Minibinder swaps against a bacterial lyase/aldolase domain protein

The target is a bacterial aromatic amino acid beta-eliminating lyase/threonine aldolase domain-containing protein.

Target sequence: MPLVEPIGTHGVFLDARRFLPHLEQDLFPAQALAAELYVESGVRGMERGNVSAGRDPETGQNRRPKLELVRLTLPRRVYTQAHMDVTAEAVLGVFERRERIRGLRLTYEPEYLRFFQARFEVIPQT

Starting binder: GPLDIAAYLKDGNVARLFIQVLAEGPGSAEEMRRLLDEARRAFERAARRMSPRRARRFRRRARRFMRFMEWQLKALEDDGELSVRFV

All structures and binding outcomes here are computed predictions, untested by experiment.

Design 1. p.Ile19Ser gives a far poorer predicted binder than the start. On the binder's second helix, Ile19 rests against target Met84, Thr87 and Ala88. With serine, the binder cannot be placed reliably, probably because a small polar group covers this largely nonpolar patch badly. The start remains the reference.

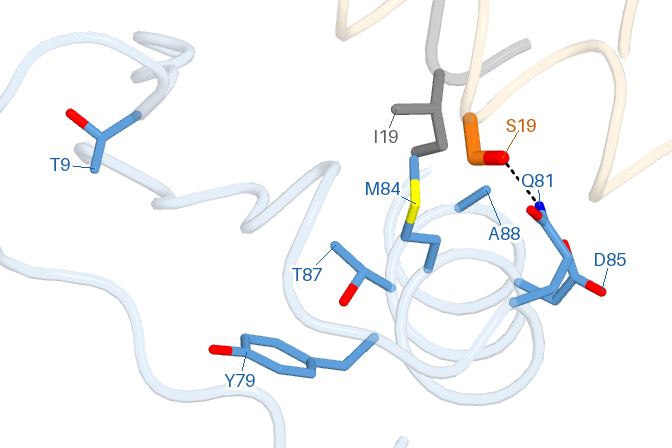
The p.Ile19Ser site near target Met84, Thr87 and Ala88, with the old side chain gray, the new one orange and target residues blue. Throughout, dashed lines are the polar contacts of just the one model drawn; a bond that most other predictions lack is treated as absent in the text.

Design 2. p.Gln20Ala + p.Trp71Tyr + p.Ser83Pro is expected to hurt. Binder position 20 loses its contact with target Ile7. On the fourth helix, Trp71 lies against target Arg18, Phe19 and Phe95, whereas tyrosine keeps only the Phe95 packing and hydrogen-bonds to the Arg18 backbone. Proline preserves the contacts of binder loop position 83. Reduced packing may explain the loss, and the swaps are dropped.

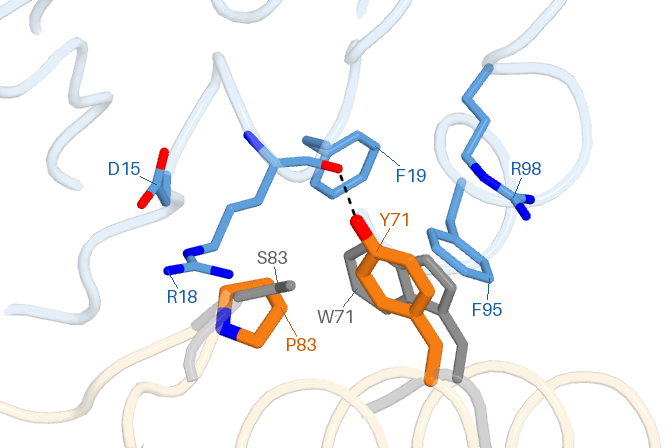
p.Trp71Tyr and p.Ser83Pro beside target Asp15, Arg18, Phe19 and Phe95.

Design 3. p.Ile19Phe + p.Ser83Ala + p.Arg85Val makes a better predicted binder. Binder Phe19 keeps isoleucine's partners and also reaches target Val12, which binder Leu22 stops touching. Binder Ala83 and Val85 retain backbone hydrogen bonds to target Asp15 and Phe13, respectively, although the arginine's salt bridge to Asp15 is gone. The ring plausibly fills its site more fully, but its effect is not isolated. All three swaps enter the reference.

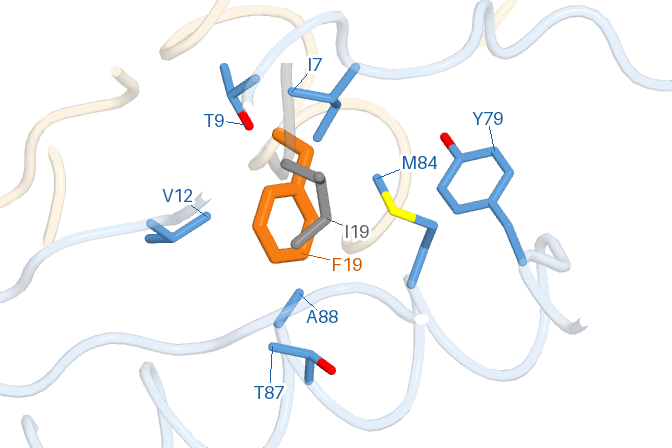
p.Ile19Phe among target Val12, Met84, Thr87 and Ala88.

Design 4. p.Phe18Tyr + p.Glu81Met is expected to hurt badly. Binder Phe18, on the second helix, contacts target Ala88, Val91 and Leu92, and tyrosine loses Leu92. In the binder loop, Met81 gives up the salt bridge to target Arg18. Either a hydroxyl on a greasy surface or the missing charge could be responsible. Neither swap is kept.

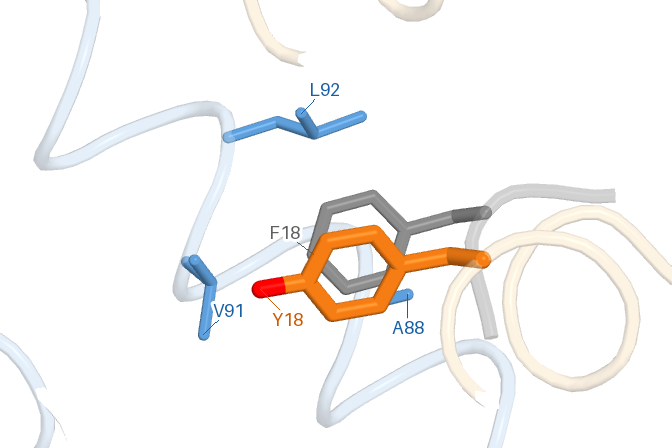
p.Phe18Tyr facing target Ala88, Val91 and Leu92.

Design 5. With p.Tyr8Lys + p.Arg16Thr + p.Glu24Arg, the design is a much poorer predicted binder. Binder position 8, on the first helix, loses a glancing contact with target Leu3. On the second helix, Thr16 hydrogen-bonds to target Gln81 where arginine leans against it, and position 24 has no lasting partner either way. These modest changes do not explain so large a drop. The reference stands.

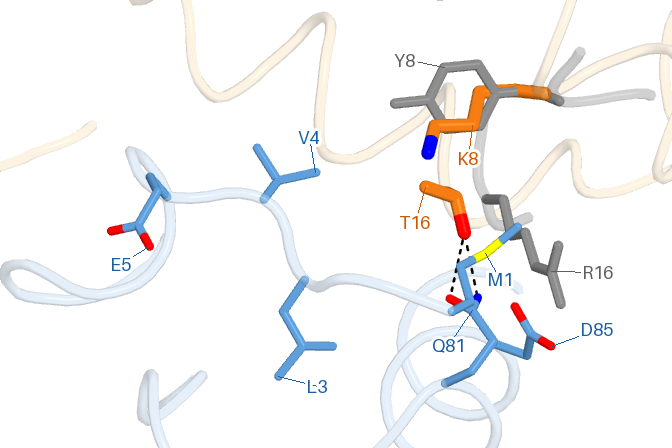
p.Arg16Thr and p.Tyr8Lys with target Leu3, Gln81 and Asp85.

Design 6. p.Glu24Arg + p.Trp71Asp yields a far poorer predicted binder. No dependable bound arrangement emerges. Aspartate removes the broad ring that covers target Arg18, Phe19 and Phe95 and brings a charge to an aromatic patch. That seems the likelier cause, though binder Arg24 also appears in design 5 and may contribute. Both swaps are discarded.

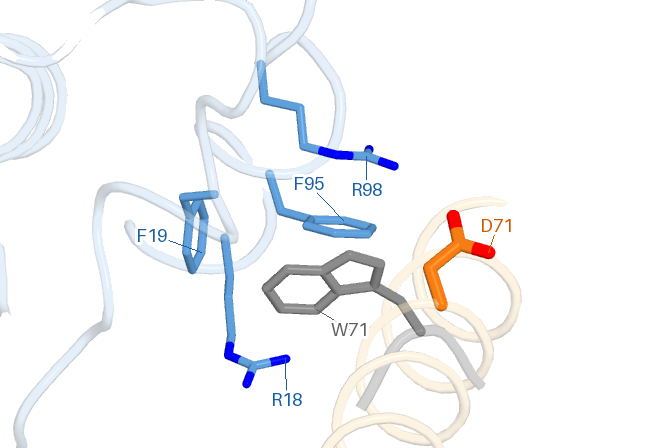
p.Trp71Asp laid onto the reference pose, near target Arg18, Phe19 and Phe95.

Design 7. p.Phe86Met is expected to help. On the binder's strand, Phe86 presses against target Val12, while methionine only grazes target Gly11, Val12 and Leu74. Elsewhere, binder Arg64 gains a hydrogen bond to the backbone of target Glu89. The lighter local contacts do not readily explain the gain, but a flexible chain may fit better where binder Phe19 also approaches Val12. This becomes the reference.

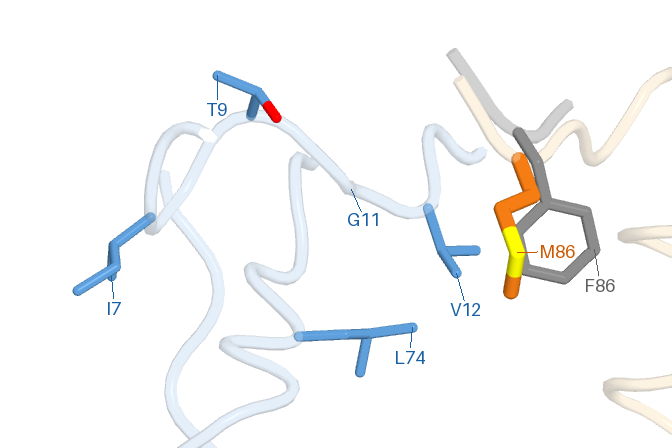
p.Phe86Met next to target Gly11, Val12 and Leu74.

Design 8. p.Ala15Val + p.Phe68Tyr + p.Glu81Ile is expected to hurt severely. In the reference, binder Ala15 sits against target Asp85, binder Phe68 meets target Val91, Leu92 and Phe95, and binder Glu81 pairs with target Arg18. The variant has no trustworthy placement, so added bulk, a buried hydroxyl and a lost charge all remain possible causes. None of the swaps goes forward.

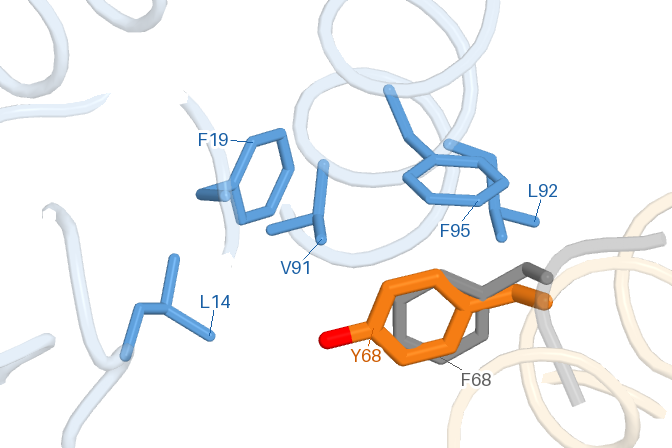
p.Phe68Tyr amid target Phe19, Val91, Leu92 and Phe95.

Design 9. p.Ala23Lys + p.Asp78Glu leaves predicted binding about unchanged. These binder positions, on the second and fourth helices, make no persistent target contact before or after, which may be why longer charged chains are tolerated. The reference stays at design 7.

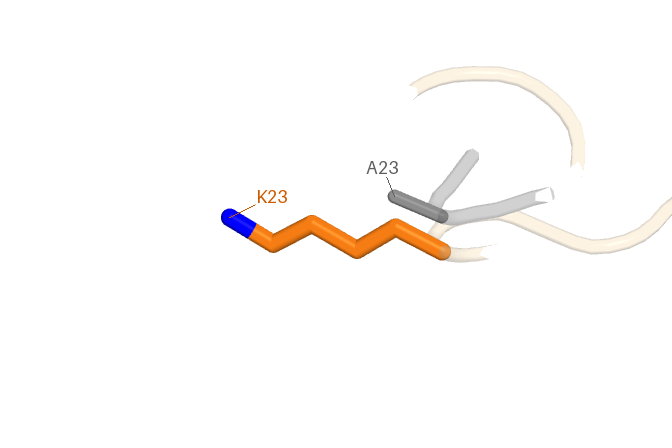
p.Ala23Lys, with no target residue near enough to draw.

Design 10. p.Trp71Lys + p.Val85Tyr produces a much poorer predicted binder. Its position on the target becomes uncertain. Binder Val85 bonds to target Phe13 through its backbone, which tyrosine could in principle also do. Lysine, however, lacks tryptophan's flat face for target Phe19 and Phe95. Together with design 6, this suggests that neither charge replaces the ring, although both designs carry a second swap. The reference is unchanged.

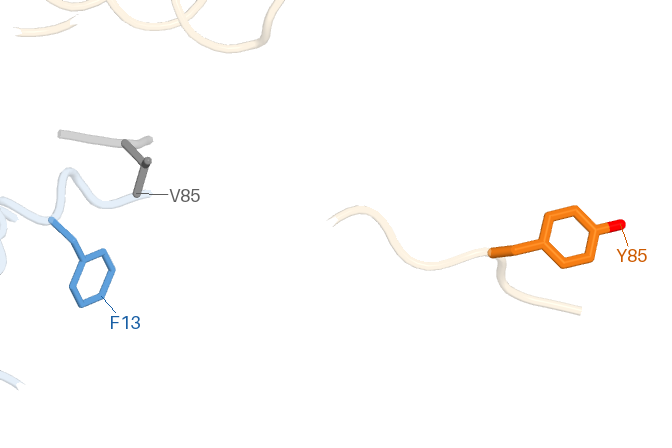
p.Val85Tyr laid onto the reference pose, beside target Phe13.

Design 11. p.Ala75Glu + p.Asp79Thr gives a better predicted binder. On the binder's fourth helix, Ala75 has no stable partner, but glutamate lies along target Arg18 and forms a salt bridge with it. One turn away, Thr79 trades aspartate's packing and salt bridge for a hydrogen bond to the same arginine. The acid may be better placed at 75, with threonine in support. Both swaps join the reference.

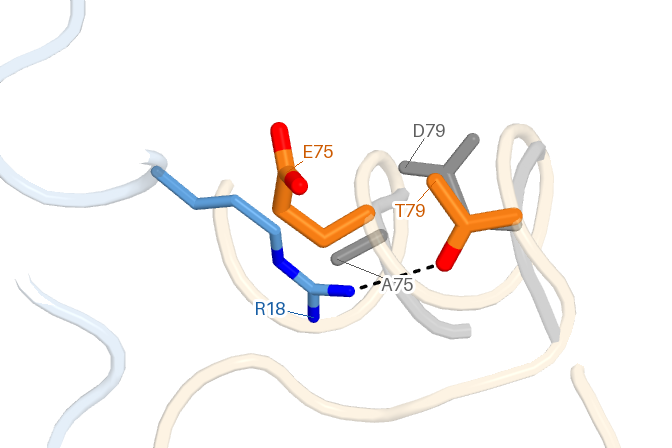
p.Ala75Glu and p.Asp79Thr around target Arg18.

Design 12. p.Glu75Lys is expected to hurt. Lysine still touches target Arg18 but cannot form the salt bridge, and binder Arg64 also loses its bridge to target Glu96. Since packing survives this single swap, charge at position 75 appears to matter. Glutamate stays.

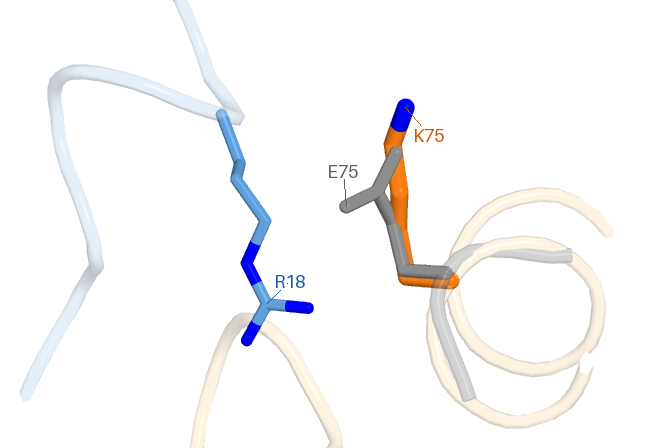
p.Glu75Lys alongside target Arg18.

Design 13. p.Phe19Val + p.Ala83Pro + p.Met86Phe results in a poorer predicted binder. Binder Phe19 spans target Val12, Leu74, Met84, Thr87 and Ala88 in the reference, whereas valine reaches only Met84. Binder Pro83 keeps alanine's contacts, and the restored Phe86 rests on target Val12 and Leu74. That firmer strand contact apparently does not compensate for an underfilled site at 19. The swaps are set aside.

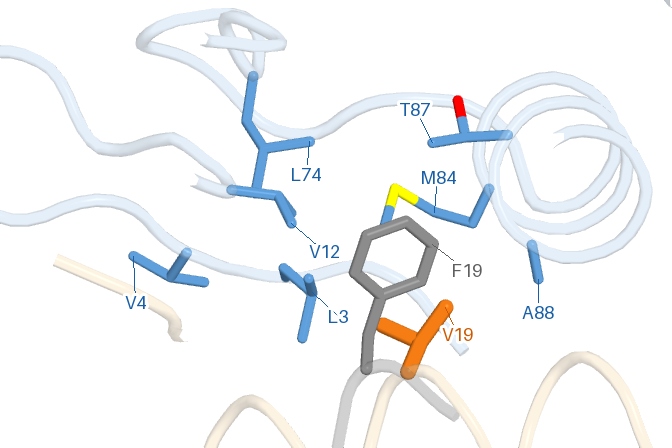
p.Phe19Val among target Val12, Leu74, Met84, Thr87 and Ala88.

Design 14. Together, p.Asn13Leu + p.Phe19Tyr + p.Val87Ile are expected to hurt. Leucine at binder loop position 13 loses the hydrogen bond to target Asp85. Binder Tyr19 hydrogen-bonds to the backbone of target Met84 and Ala88 but gives up target Val12 and Thr87. At the strand's end, Ile87 matches valine's contacts. The new bonds may not repay the lost packing and loop contact, and the reference holds.

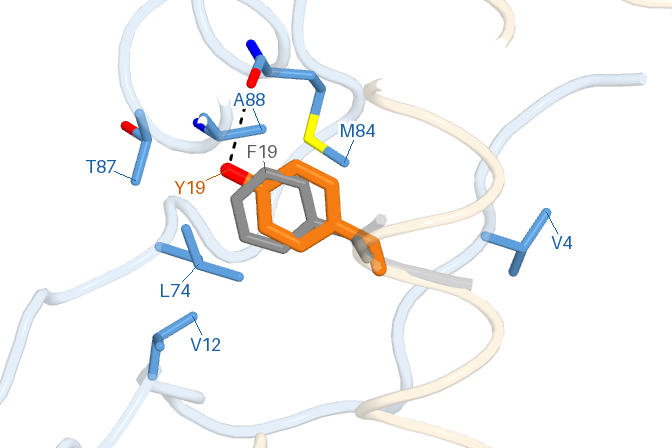
p.Phe19Tyr with target Val12, Leu74, Met84, Thr87 and Ala88.

Design 15. p.Phe18Ile + p.Leu82Ala + p.Val84Glu makes a far poorer predicted binder. No convincing complex is modelled. Isoleucine removes the ring facing target Ala88, Val91 and Leu92, and glutamate puts a charge where binder Val84 meets target Leu14 and Phe19. Either could disrupt nonpolar packing. Binder Leu82 bonds to target Arg18 through its backbone, so the effect of trimming it is less clear. Nothing is carried forward.

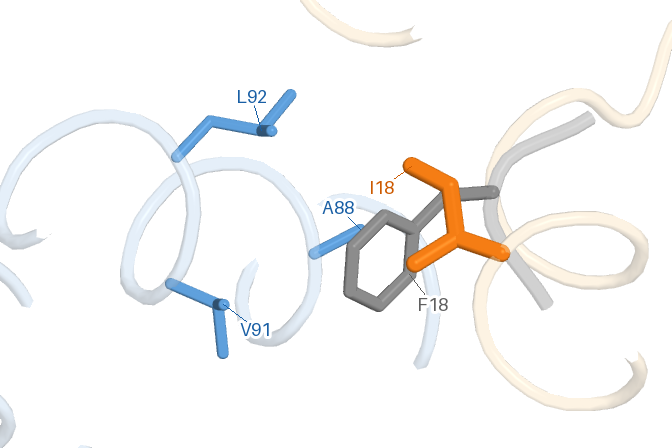
p.Phe18Ile opposite target Ala88, Val91 and Leu92.

Design 16. p.Ala15Asn + p.Phe68Tyr is expected to hurt. Binder Asn15 contacts target Asp85 and Ala88 instead of Asp85 and Glu89, while binder Phe19 loses Ala88 and picks up target Leu72. Binder Tyr68 keeps phenylalanine's partners, but binder Leu22 and Val84 lose target Val12 and Phe19, respectively. The larger, more polar residues may unsettle neighbouring packing. Neither is adopted.

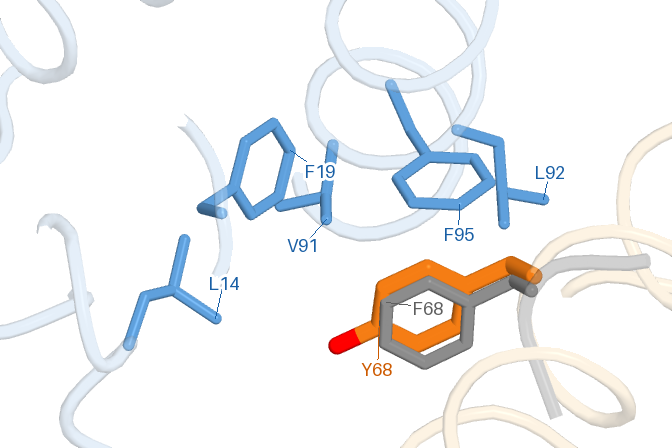
p.Phe68Tyr near target Leu14, Phe19, Val91, Leu92 and Phe95.

The best overall is design 11, a far better predicted binder than the start, with a confidently modelled interface. It carries p.Ile19Phe + p.Ala75Glu + p.Asp79Thr + p.Ser83Ala + p.Arg85Val + p.Phe86Met.

Final binder: GPLDIAAYLKDGNVARLFFQVLAEGPGSAEEMRRLLDEARRAFERAARRMSPRRARRFRRRARRFMRFMEWQLKELEDTGELAVVMV

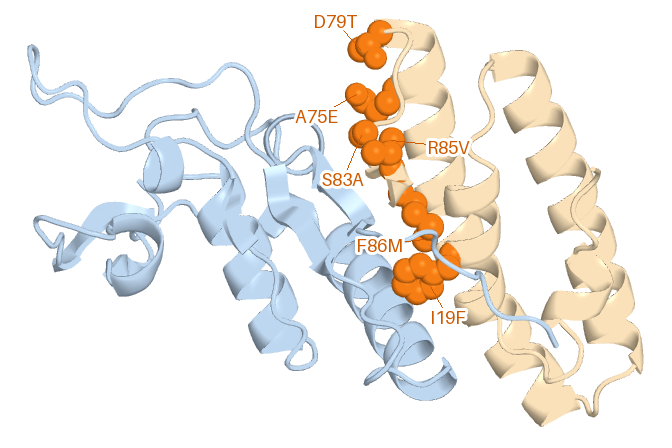
The whole final complex, with the target pale blue, the binder pale orange and side chains that differ from the start as orange spheres.

The predictions favor an aromatic centre on the binder. Phe19 fills the site between target Val12, Leu74 and Met84, Phe18 and Phe68 cover the target helix around Val91 and Leu92, and Trp71 meets target Phe19 and Phe95. Alongside, binder positions 83, 85 and 87 pair backbone to backbone with target Asp15, Phe13 and Gly11, with nonpolar valine at binder position 84 and methionine preferred to phenylalanine at 86. Around this centre, the favored design matches polar partners: binder Glu75 and Thr79 with target Arg18, binder Asn13 with target Asp85, and binder Arg61 and Arg64, never swapped, with target Glu89 and Glu96.

Single swaps argue most directly against a small polar residue at binder position 19 and a positive charge at 75. Combined swaps suggest, less certainly, keeping position 15 small and Glu81 acidic, and avoiding smaller side chains at 18 or 19, tyrosine at the four aromatic positions, and charge at 71 or 84.